# Fitting a nanobody to a charged helical surface on DNAJC17

Charged and polar side chains are comfortable in water, so a binder that buries them must offer good partners in return. That is the problem at this largely helical site on DnaJ homolog subfamily C member 17 (DNAJC17), where acids and bases sit among aromatic and aliphatic groups.

Target sequence: LITTAKEILQMDLYGLLGIGSSATTKEIKKAYRQKALTCHPDKNPDNPKAAELFHQLSQALEVLTDAAAKAAYDKICAAKKQAEERNKKLDDKRKKIKLGE

Starting nanobody (VHH): QVQLVESGGGLVQTGGSLRLSCAASGRTLDINAVGWFRQAPGKEREFVSSIDRFGDSIFYANSVKGRFTISRDNAKNTVYLQMNSLKAEDTAVYYCAASYYFLDNPGSPENYKYWGQGTQVTVSS

A model of the two together, with the target as the first chain:
């Protein structure tokens, strides 16, 4: 199965490469080289998950080393974090209202 | 899953210039190395030049250093070989080749999985 461009943007691309969101382009490239070796299709010929992971690593690399694509991806990640923090505050409010009854 | 098509070959006089193109299609995001090779009649295929996905590792055969320049345009999925100061010895069929891997030994043809059909370069006096 091939991960689509829309699906890859919903993944944790930094986590896929095993790096932090502040990683430099040099660090991103190094992580890709090392991760790609472990899921290399020639070393895992009967494992379709290794071939798909190799492709996902290639997609992550393309997003994170293109300045415009990376900026768009980081905005998506920031929006998700803000939405999660808002939902946590609403859940905390609901808990406090119930306990103050 | 990757297709490579060379173009830009032709007949040129000694001292002239040509630019070869290698256009890639298919699953091109997985390509991490592209090389140019050439083969003259009766000779073994020989390495000319290679470039990695980022343009960080570029190699040239000694016979072409200073005369040939490899480059890439990622937006067009195309690798170029600018050939200047052409000599009769440069006459050959030129092939582009691609690998899924970053290569420590880009001069070995067995390290490349995908090959184009080749383009003829003829240098006459």
């Amino acid at each position: 199965l091939i991960t689509t461009a829309k699906e890859i943007l919903q993944m944790d691309l930094y986590g896929l490469l095993g790096i932090g969101s502040s990683a430099t382009t040099k660090e991103i490239k190094k992580a890709y080289r090392q991760k790609a070796l472990t899921c290399h299709p020639d070393k895992n010929p009967d494992n379709p998950k290794a071939a798909e992971l190799f492709h996902q690593l290639s997609q992550a690399l393309e997003v994170l080393t293109d300045a415009a694509a990376k900026a768009a991806y980081d905005k998506i990640c920031a929006a998700k974090k803000q939405a999660e923090e808002r939902n946590k505050k609403l859940d905390d409010k609901r808990k406090k209202i119930k306990l103050g009854e | 899953q990757v297709q490579l098509v060379e173009s830009g070959g032709g007949l040129v006089q000694t001292g002239g210039s040509l630019r070869l193109s290698c256009a890639a299609s298919g699953r091109t995001l997985d390509i991490n190395a592209v090389g140019w090779f050439r083969q003259a009649p009766g000779k073994e295929r020989e390495f000319v030049s290679s470039i990695d996905r980022f343009g960080d590792s570029i190699f040239y055969a000694n016979s072409v250093k200073g005369r040939f320049t490899i480059s890439r345009d990622n937006a067009k999925n195309t690798v170029y070989l600018q050939m200047n100061s052409l000599k009769a010895e440069d006459t050959a069929v030129y092939y582009c080749a691609a690998s899924y891997y970053f290569l420590d030994n880009p001069g070995s043809p067995e390290n490349y999985k995908y090959w184009g059909q080749g383009t003829q370069v003829t240098v006459s006096s």

All structures here are computer models, and the effects on binding are predicted from them rather than measured. Numbering is sequential along each chain, not by an antibody scheme. Each round modifies the reference, meaning the best design so far, and is compared with it.

## 1. Binder positions 54 and 56

Problem: What does Phe54→Asn/Asp56→Tyr do in CDR2?

Solution: The pair is predicted to be deleterious. Binder Phe54 rests against target Lys29 and Leu61, while Asp56 only grazes Lys29. The variant has no reliable docking geometry. Losing a nonpolar ring and an acid near a lysine could both matter.

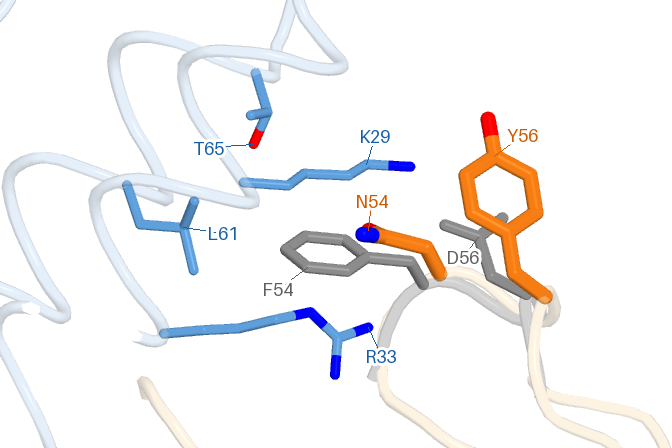
Phe54→Asn/Asp56→Tyr overlaid on the reference pose near target Lys29 and Leu61, with old side chains gray, new ones orange and target residues blue. In every panel, a dashed line is a polar contact in that particular model; some don't hold up in repeat predictions, and the text doesn't count them.

## 2. Binder positions 54 and 100

Problem: How does Phe54→Trp/Tyr100→Val fare?

Solution: It is expected to hurt. Binder position 54 gains a larger ring, while Tyr100 in CDR3 gives up the ring that lies against the target's own Phe54. The resulting pose is uncertain, and neither replacement can be singled out.

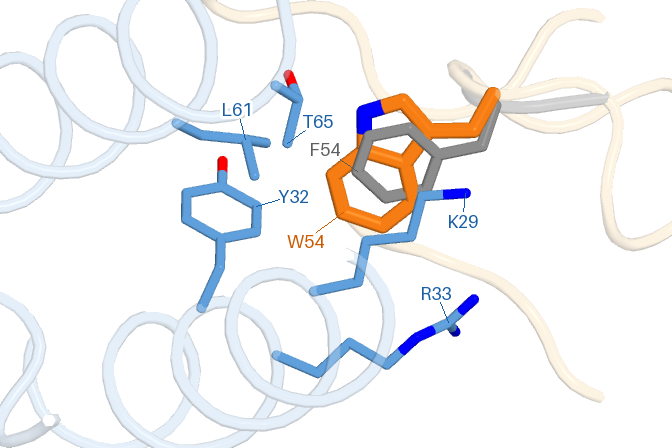
Phe54→Trp overlaid on the reference pose near target Lys29, Arg33 and Leu61.

## 3. Binder position 54

Problem: What about Phe54→Tyr alone?

Solution: This is predicted to be deleterious. Tyrosine adds only a hydroxyl, yet the model no longer places the binder with confidence. The spot between target Lys29 and Leu61 may lack room or a partner for that group.

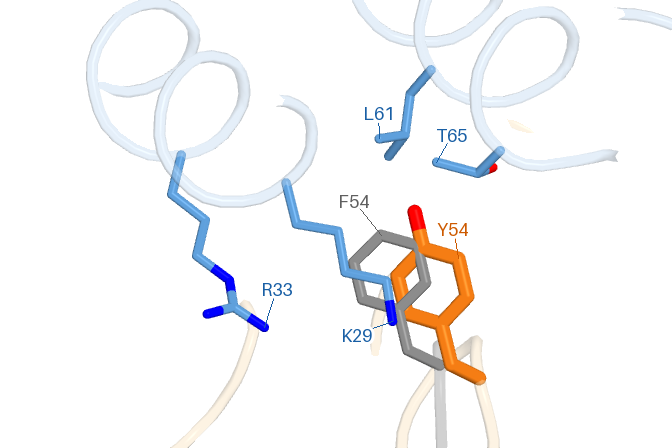
Phe54→Tyr beside target Lys29 and Leu61.

## 4. Binder positions 56 and 101

Problem: What follows from Asp56→Glu/Tyr101→His?

Solution: The combination is predicted to be beneficial and becomes the reference. Where Asp56 hardly reached target Lys29, the longer Glu56 forms salt bridges with both Lys29 and Arg33. In CDR3, His101 keeps tyrosine's packing and hydrogen bonds with target His40 and Asp42. The bridges are a plausible source of the gain, though the replacements are not tested separately.

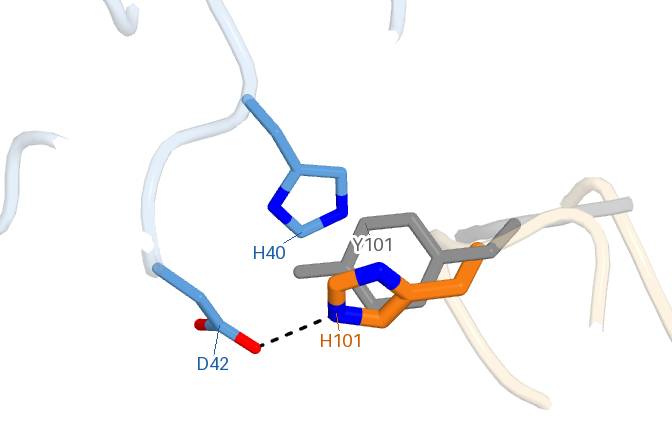
Tyr101→His beside target His40 and Asp42.

## 5. Binder position 101

Problem: Does His101→Asn change anything?

Solution: It is predicted to be neutral, and the reference keeps histidine. Asparagine still touches and hydrogen-bonds to target His40 but loses Asp42, suggesting that the Asp42 contact is dispensable here.

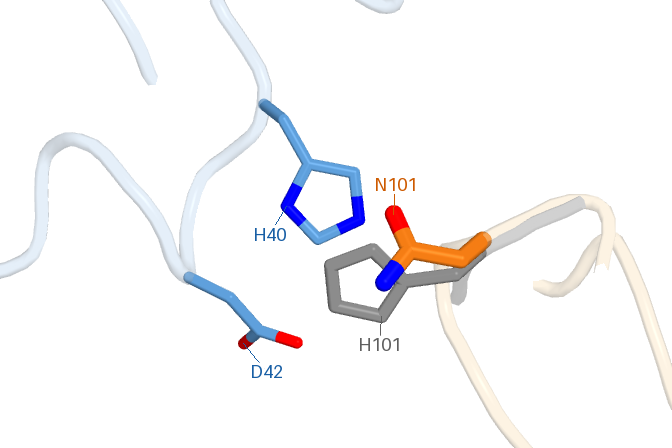
His101→Asn beside target His40 and Asp42.

## 6. Binder position 53

Problem: What is the effect of Arg53→Tyr in CDR2?

Solution: Expect it to hurt badly. Binder Arg53 hydrogen-bonds to target Tyr32 and lies against Leu61. No dependable pose emerges with tyrosine, whose rigid ring probably cannot mimic a flexible chain with a charged tip.

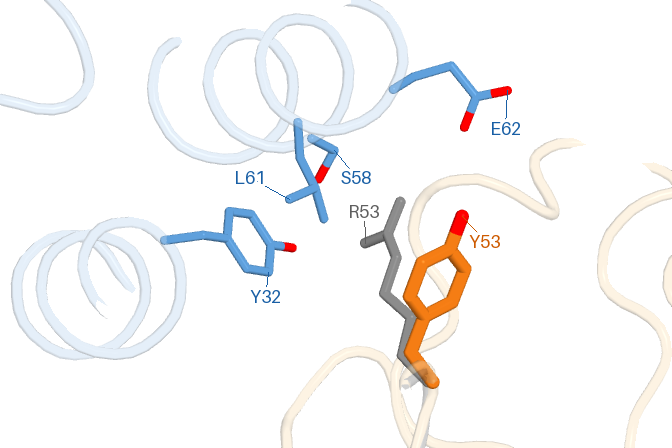
Arg53→Tyr overlaid on the reference pose near target Tyr32, Leu61 and Glu62.

## 7. Binder positions 29 and 30

Problem: How does CDR1 respond to Leu29→Gln/Asp30→Trp?

Solution: The prediction is deleterious. Binder Leu29 contacts target His55 and Glu62, while Asp30 sits against target Phe54 and His55 and hydrogen-bonds to His55 and Ser58. The variant's placement is unresolved. Tryptophan cannot accept those bonds as a carboxylate does, although glutamine may share the blame.

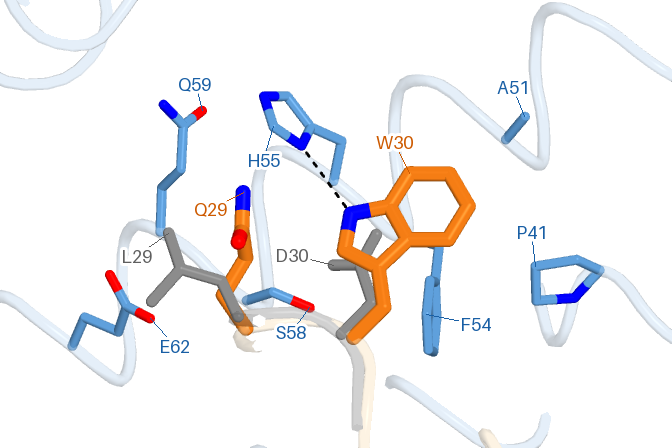
Leu29→Gln/Asp30→Trp near target Phe54, His55, Ser58 and Glu62.

## 8. Binder positions 29 and 52

Problem: What happens with Leu29→Arg/Asp52→Glu?

Solution: This is predicted to be strongly deleterious. Binder Asp52 in CDR2 has a salt bridge with target Arg33, which a longer acid might misalign. Arginine at 29 could be too bulky despite the nearby target Glu62. Without a trustworthy pose, both ideas remain guesses.

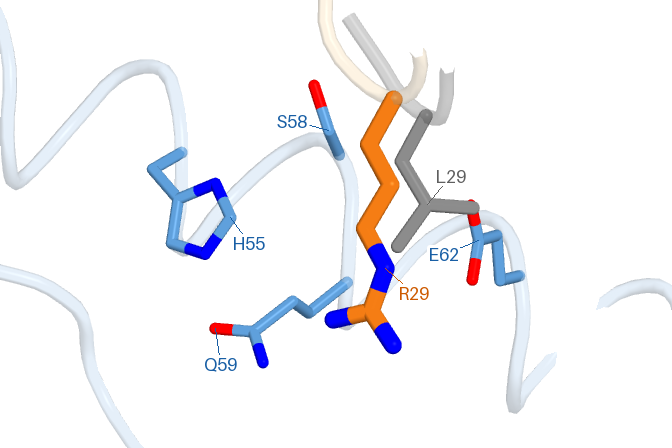
Leu29→Arg near target His55 and Glu62.

## 9. Binder positions 32 and 101

Problem: What does Asn32→Gln/His101→Asn do?

Solution: It is expected to hurt considerably. Binder Asn32 in CDR1 touches and hydrogen-bonds to target Tyr32, and the variant has no settled pose. Since His101→Asn alone is neutral on this reference, suspicion falls on glutamine, whose extra carbon may push the amide out of position.

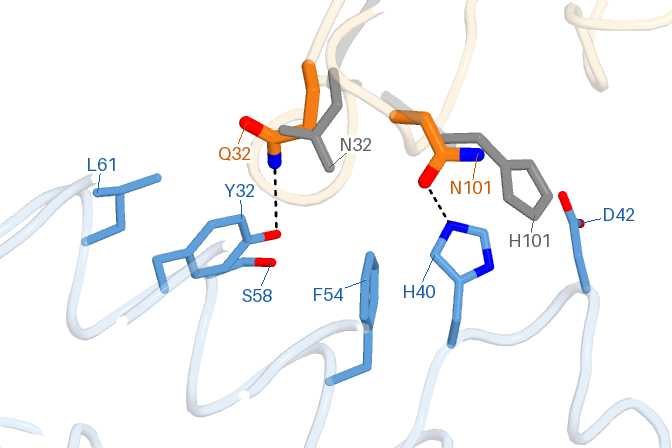
Asn32→Gln/His101→Asn near target Tyr32, His40 and Asp42.

## 10. Binder positions 54 and 100

Problem: How does Phe54→Arg/Tyr100→Lys compare?

Solution: A strongly deleterious effect is predicted, with no credible docking. Binder Phe54 now packs against target Lys29, Arg33 and Leu61, so arginine would bring positive charge to an already basic patch. Lysine also removes the ring facing target Phe54. Either could contribute.

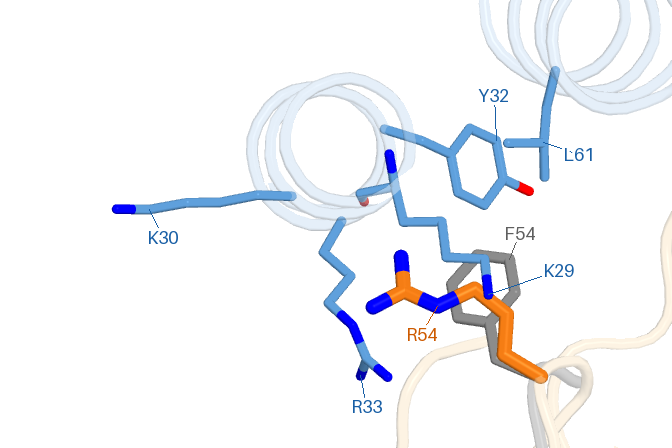
Phe54→Arg overlaid on the reference pose near target Lys29, Arg33 and Leu61.

## 11. Binder positions 28 and 29

Problem: What comes of Thr28→Ser/Leu29→Val?

Solution: The pair is expected to help and is carried forward. Binder position 28 has no lasting target contact either way. Val29 trades leucine's contact with target His55 for Ser58 and Gln59, while keeping Glu62.

Elsewhere, binder Arg53 gains a hydrogen bond to the backbone of target Ser58, and Tyr100 now touches target His40 and bonds to it through its own backbone. A smaller residue at 29 may let the binder settle differently, though serine could play a part.

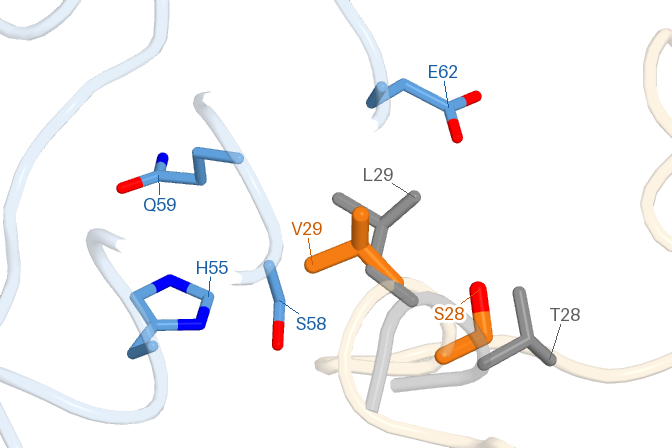
Thr28→Ser/Leu29→Val near target Ser58, Gln59 and Glu62.

## 12. Binder position 53

Problem: What does Arg53→Ser bring?

Solution: It is predicted to be highly deleterious. Besides its links to target Tyr32, Ser58 and Leu61, arginine forms a salt bridge with Glu62 in this reference. Serine is presumably too short to span these partners, and the pose becomes doubtful.

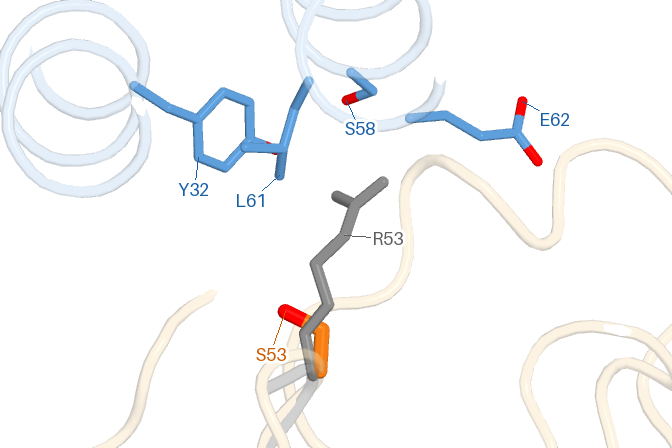
Arg53→Ser near target Tyr32, Ser58, Leu61 and Glu62.

## 13. Binder positions 27 and 29

Problem: How does Arg27→Tyr/Val29→Asp turn out?

Solution: The pair is expected to hurt severely. In CDR1, Tyr27 touches target Ile2 in place of arginine's packing and hydrogen bond with His55. Asp29 lands close to target Glu62, where the like charges probably repel. Binder Asp30 also stops packing against His55, and Arg53 loses its bond to Ser58.

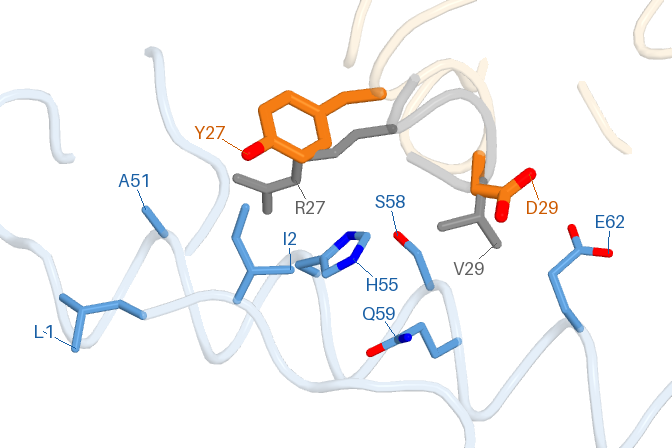
Arg27→Tyr/Val29→Asp near target Ile2, His55 and Glu62.

## 14. Binder position 29

Problem: Where does Val29→Pro lead?

Solution: Proline is predicted to be deleterious. It keeps contact with target Glu62 and makes a backbone hydrogen bond to Ser58, but no longer packs against Ser58 or Gln59. Binder Arg27 and Arg53 lose their bonds to target His55 and Ser58, respectively, perhaps because proline constrains the loop.

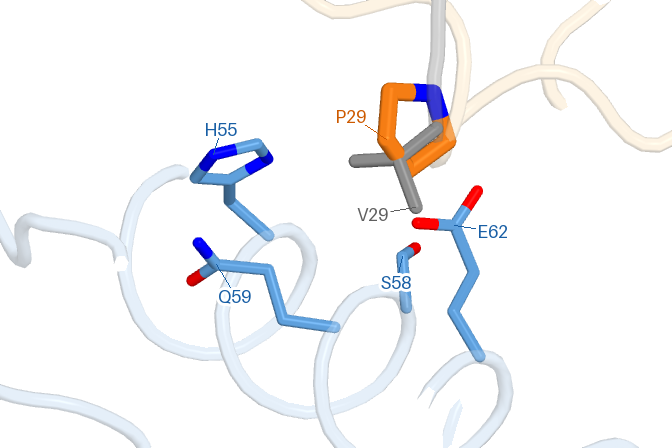
Val29→Pro near target Ser58, Gln59 and Glu62.

## 15. Binder positions 29 and 53

Problem: And Val29→Pro/Arg53→Thr together?

Solution: These are expected to hurt greatly, leaving no convincing pose. Proline alone costs less, so the further loss likely comes from threonine, which lacks arginine's reach and its charge for target Glu62.

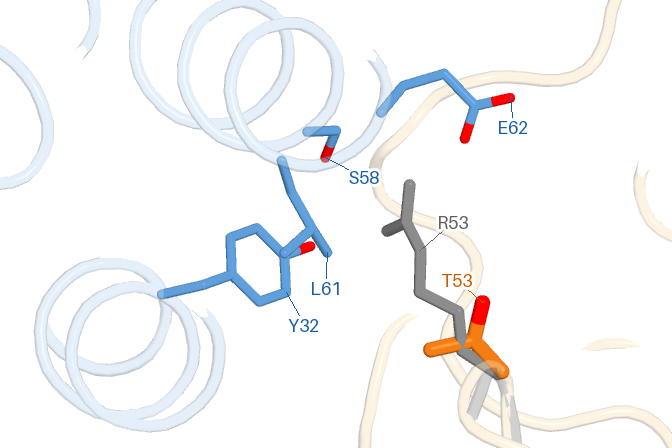
Arg53→Thr overlaid on the reference pose near target Tyr32, Leu61 and Glu62.

## 16. Binder position 100

Problem: What is the effect of Tyr100→Glu?

Solution: It is predicted to be strongly beneficial and gives a new reference. Tyrosine packs against target His40, Pro41 and Phe54, bonding to His40 through its backbone. Glutamate still touches His40 and Phe54 but makes the His40 bond with its side chain.

A carboxylate is a good acceptor for histidine, which may explain the direction. The contacts do not explain the size, since binder Arg53 loses its bond to target Ser58 and His101 its bond to His40.

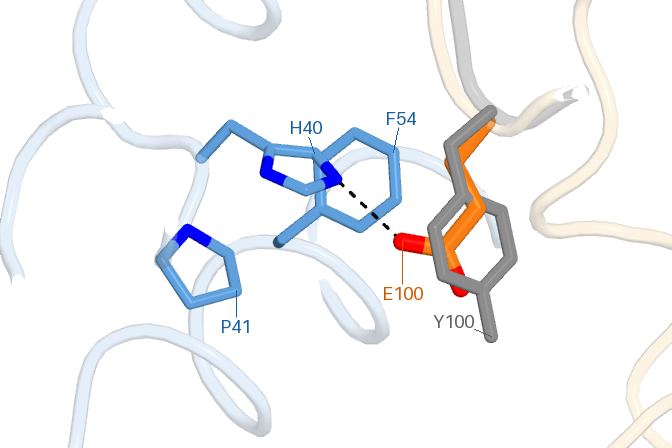
Tyr100→Glu beside target His40, Pro41 and Phe54.

## 17. Binder position 53

Problem: How does Arg53→Leu fare?

Solution: The predicted effect is strongly deleterious, and the binder's placement is uncertain. Leucine might suit target Leu61, but it can neither hydrogen-bond to Tyr32 nor pair with Glu62. Nonpolar contact alone seems insufficient.

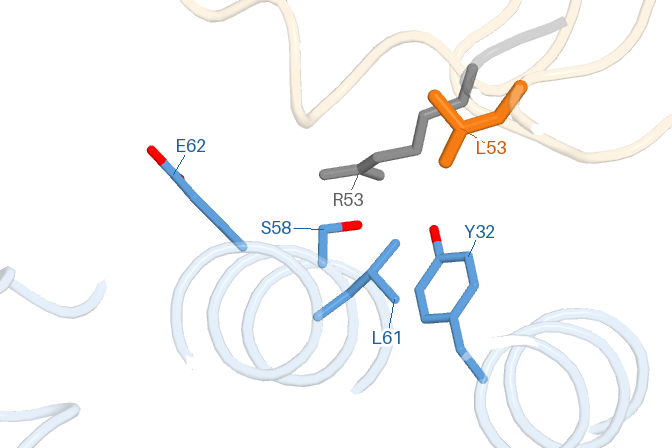
Arg53→Leu near target Tyr32, Leu61 and Glu62.

## 18. Binder positions 56 and 101

Problem: What happens with Glu56→Asp/His101→Tyr, which restores two starting residues?

Solution: This is expected to hurt. Asp56 keeps the salt bridge to target Arg33 but loses Lys29. Tyr101 retains histidine's contacts, adds packing against target Leu37 and hydrogen-bonds to His40. As in round 4, the result is consistent with the longer acid mattering, without isolating it.

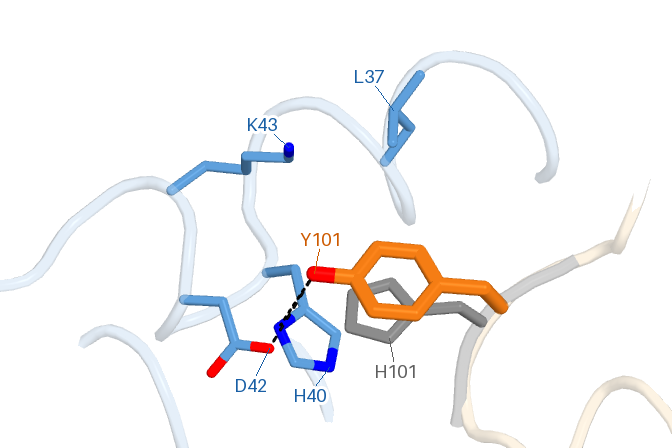
His101→Tyr near target Leu37, His40 and Asp42.

## 19. Binder positions 30 and 53

Problem: What does Asp30→Thr/Arg53→Tyr do?

Solution: It is predicted to be highly deleterious, with no reliable pose. The pair removes the carboxylate bonded to target His55 and Ser58 and the arginine paired with Glu62. Arg53→Tyr alone was very costly in round 6, so threonine's share is unknown.

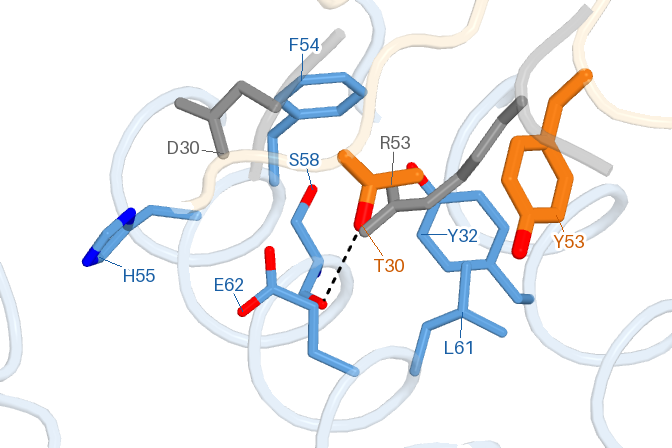
Asp30→Thr/Arg53→Tyr near target Tyr32, His55, Ser58 and Glu62.

## What this target wants

The best design comes from round 16 and carries Thr28→Ser/Leu29→Val/Asp56→Glu/Tyr100→Glu/Tyr101→His. Its interface is modelled with confidence, and it is predicted to be far better than the start.

Final sequence: QVQLVESGGGLVQTGGSLRLSCAASGRSVDINAVGWFRQAPGKEREFVSSIDRFGESIFYANSVKGRFTISRDNAKNTVYLQMNSLKAEDTAVYYCAASEHFLDNPGSPENYKYWGQGTQVTVSS

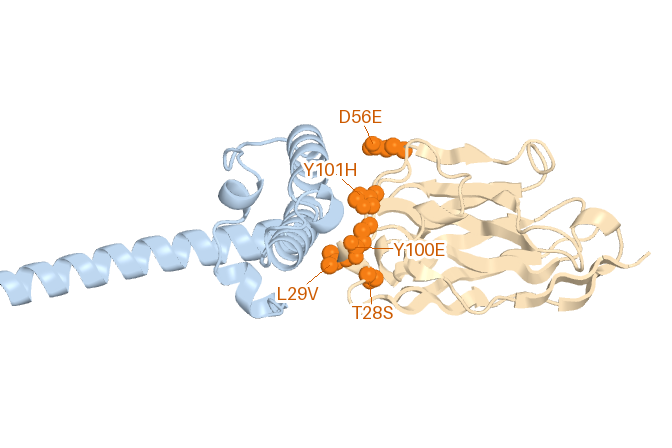
The final complex, with the target pale blue, the binder pale orange and side chains that differ from the start as orange spheres.

In CDR2, the predictions favor arginine at 53, reaching target Tyr32, Leu61 and Glu62, and phenylalanine at 54 against target Lys29, Arg33 and Leu61. Binder Asp52 pairs with Arg33, and the longer Glu56 reaches both basic residues.

In CDR1, they favor a compact nonpolar valine at 29 and retaining Arg27, Asp30 and Asn32, which face target His55, Ser58 and Tyr32. The evidence for these comes mostly from paired replacements.

In CDR3, glutamate at 100, bonded to target His40, gives the largest predicted gain. Binder position 101 accepts histidine or asparagine, at least beside Tyr100. Phe102 rests against target Tyr32 and Arg33 but is never varied.

The predictions argue against replacing binder Arg53, making Phe54 larger or more polar, lengthening Asn32, or putting proline or an acid at 29, next to target Glu62.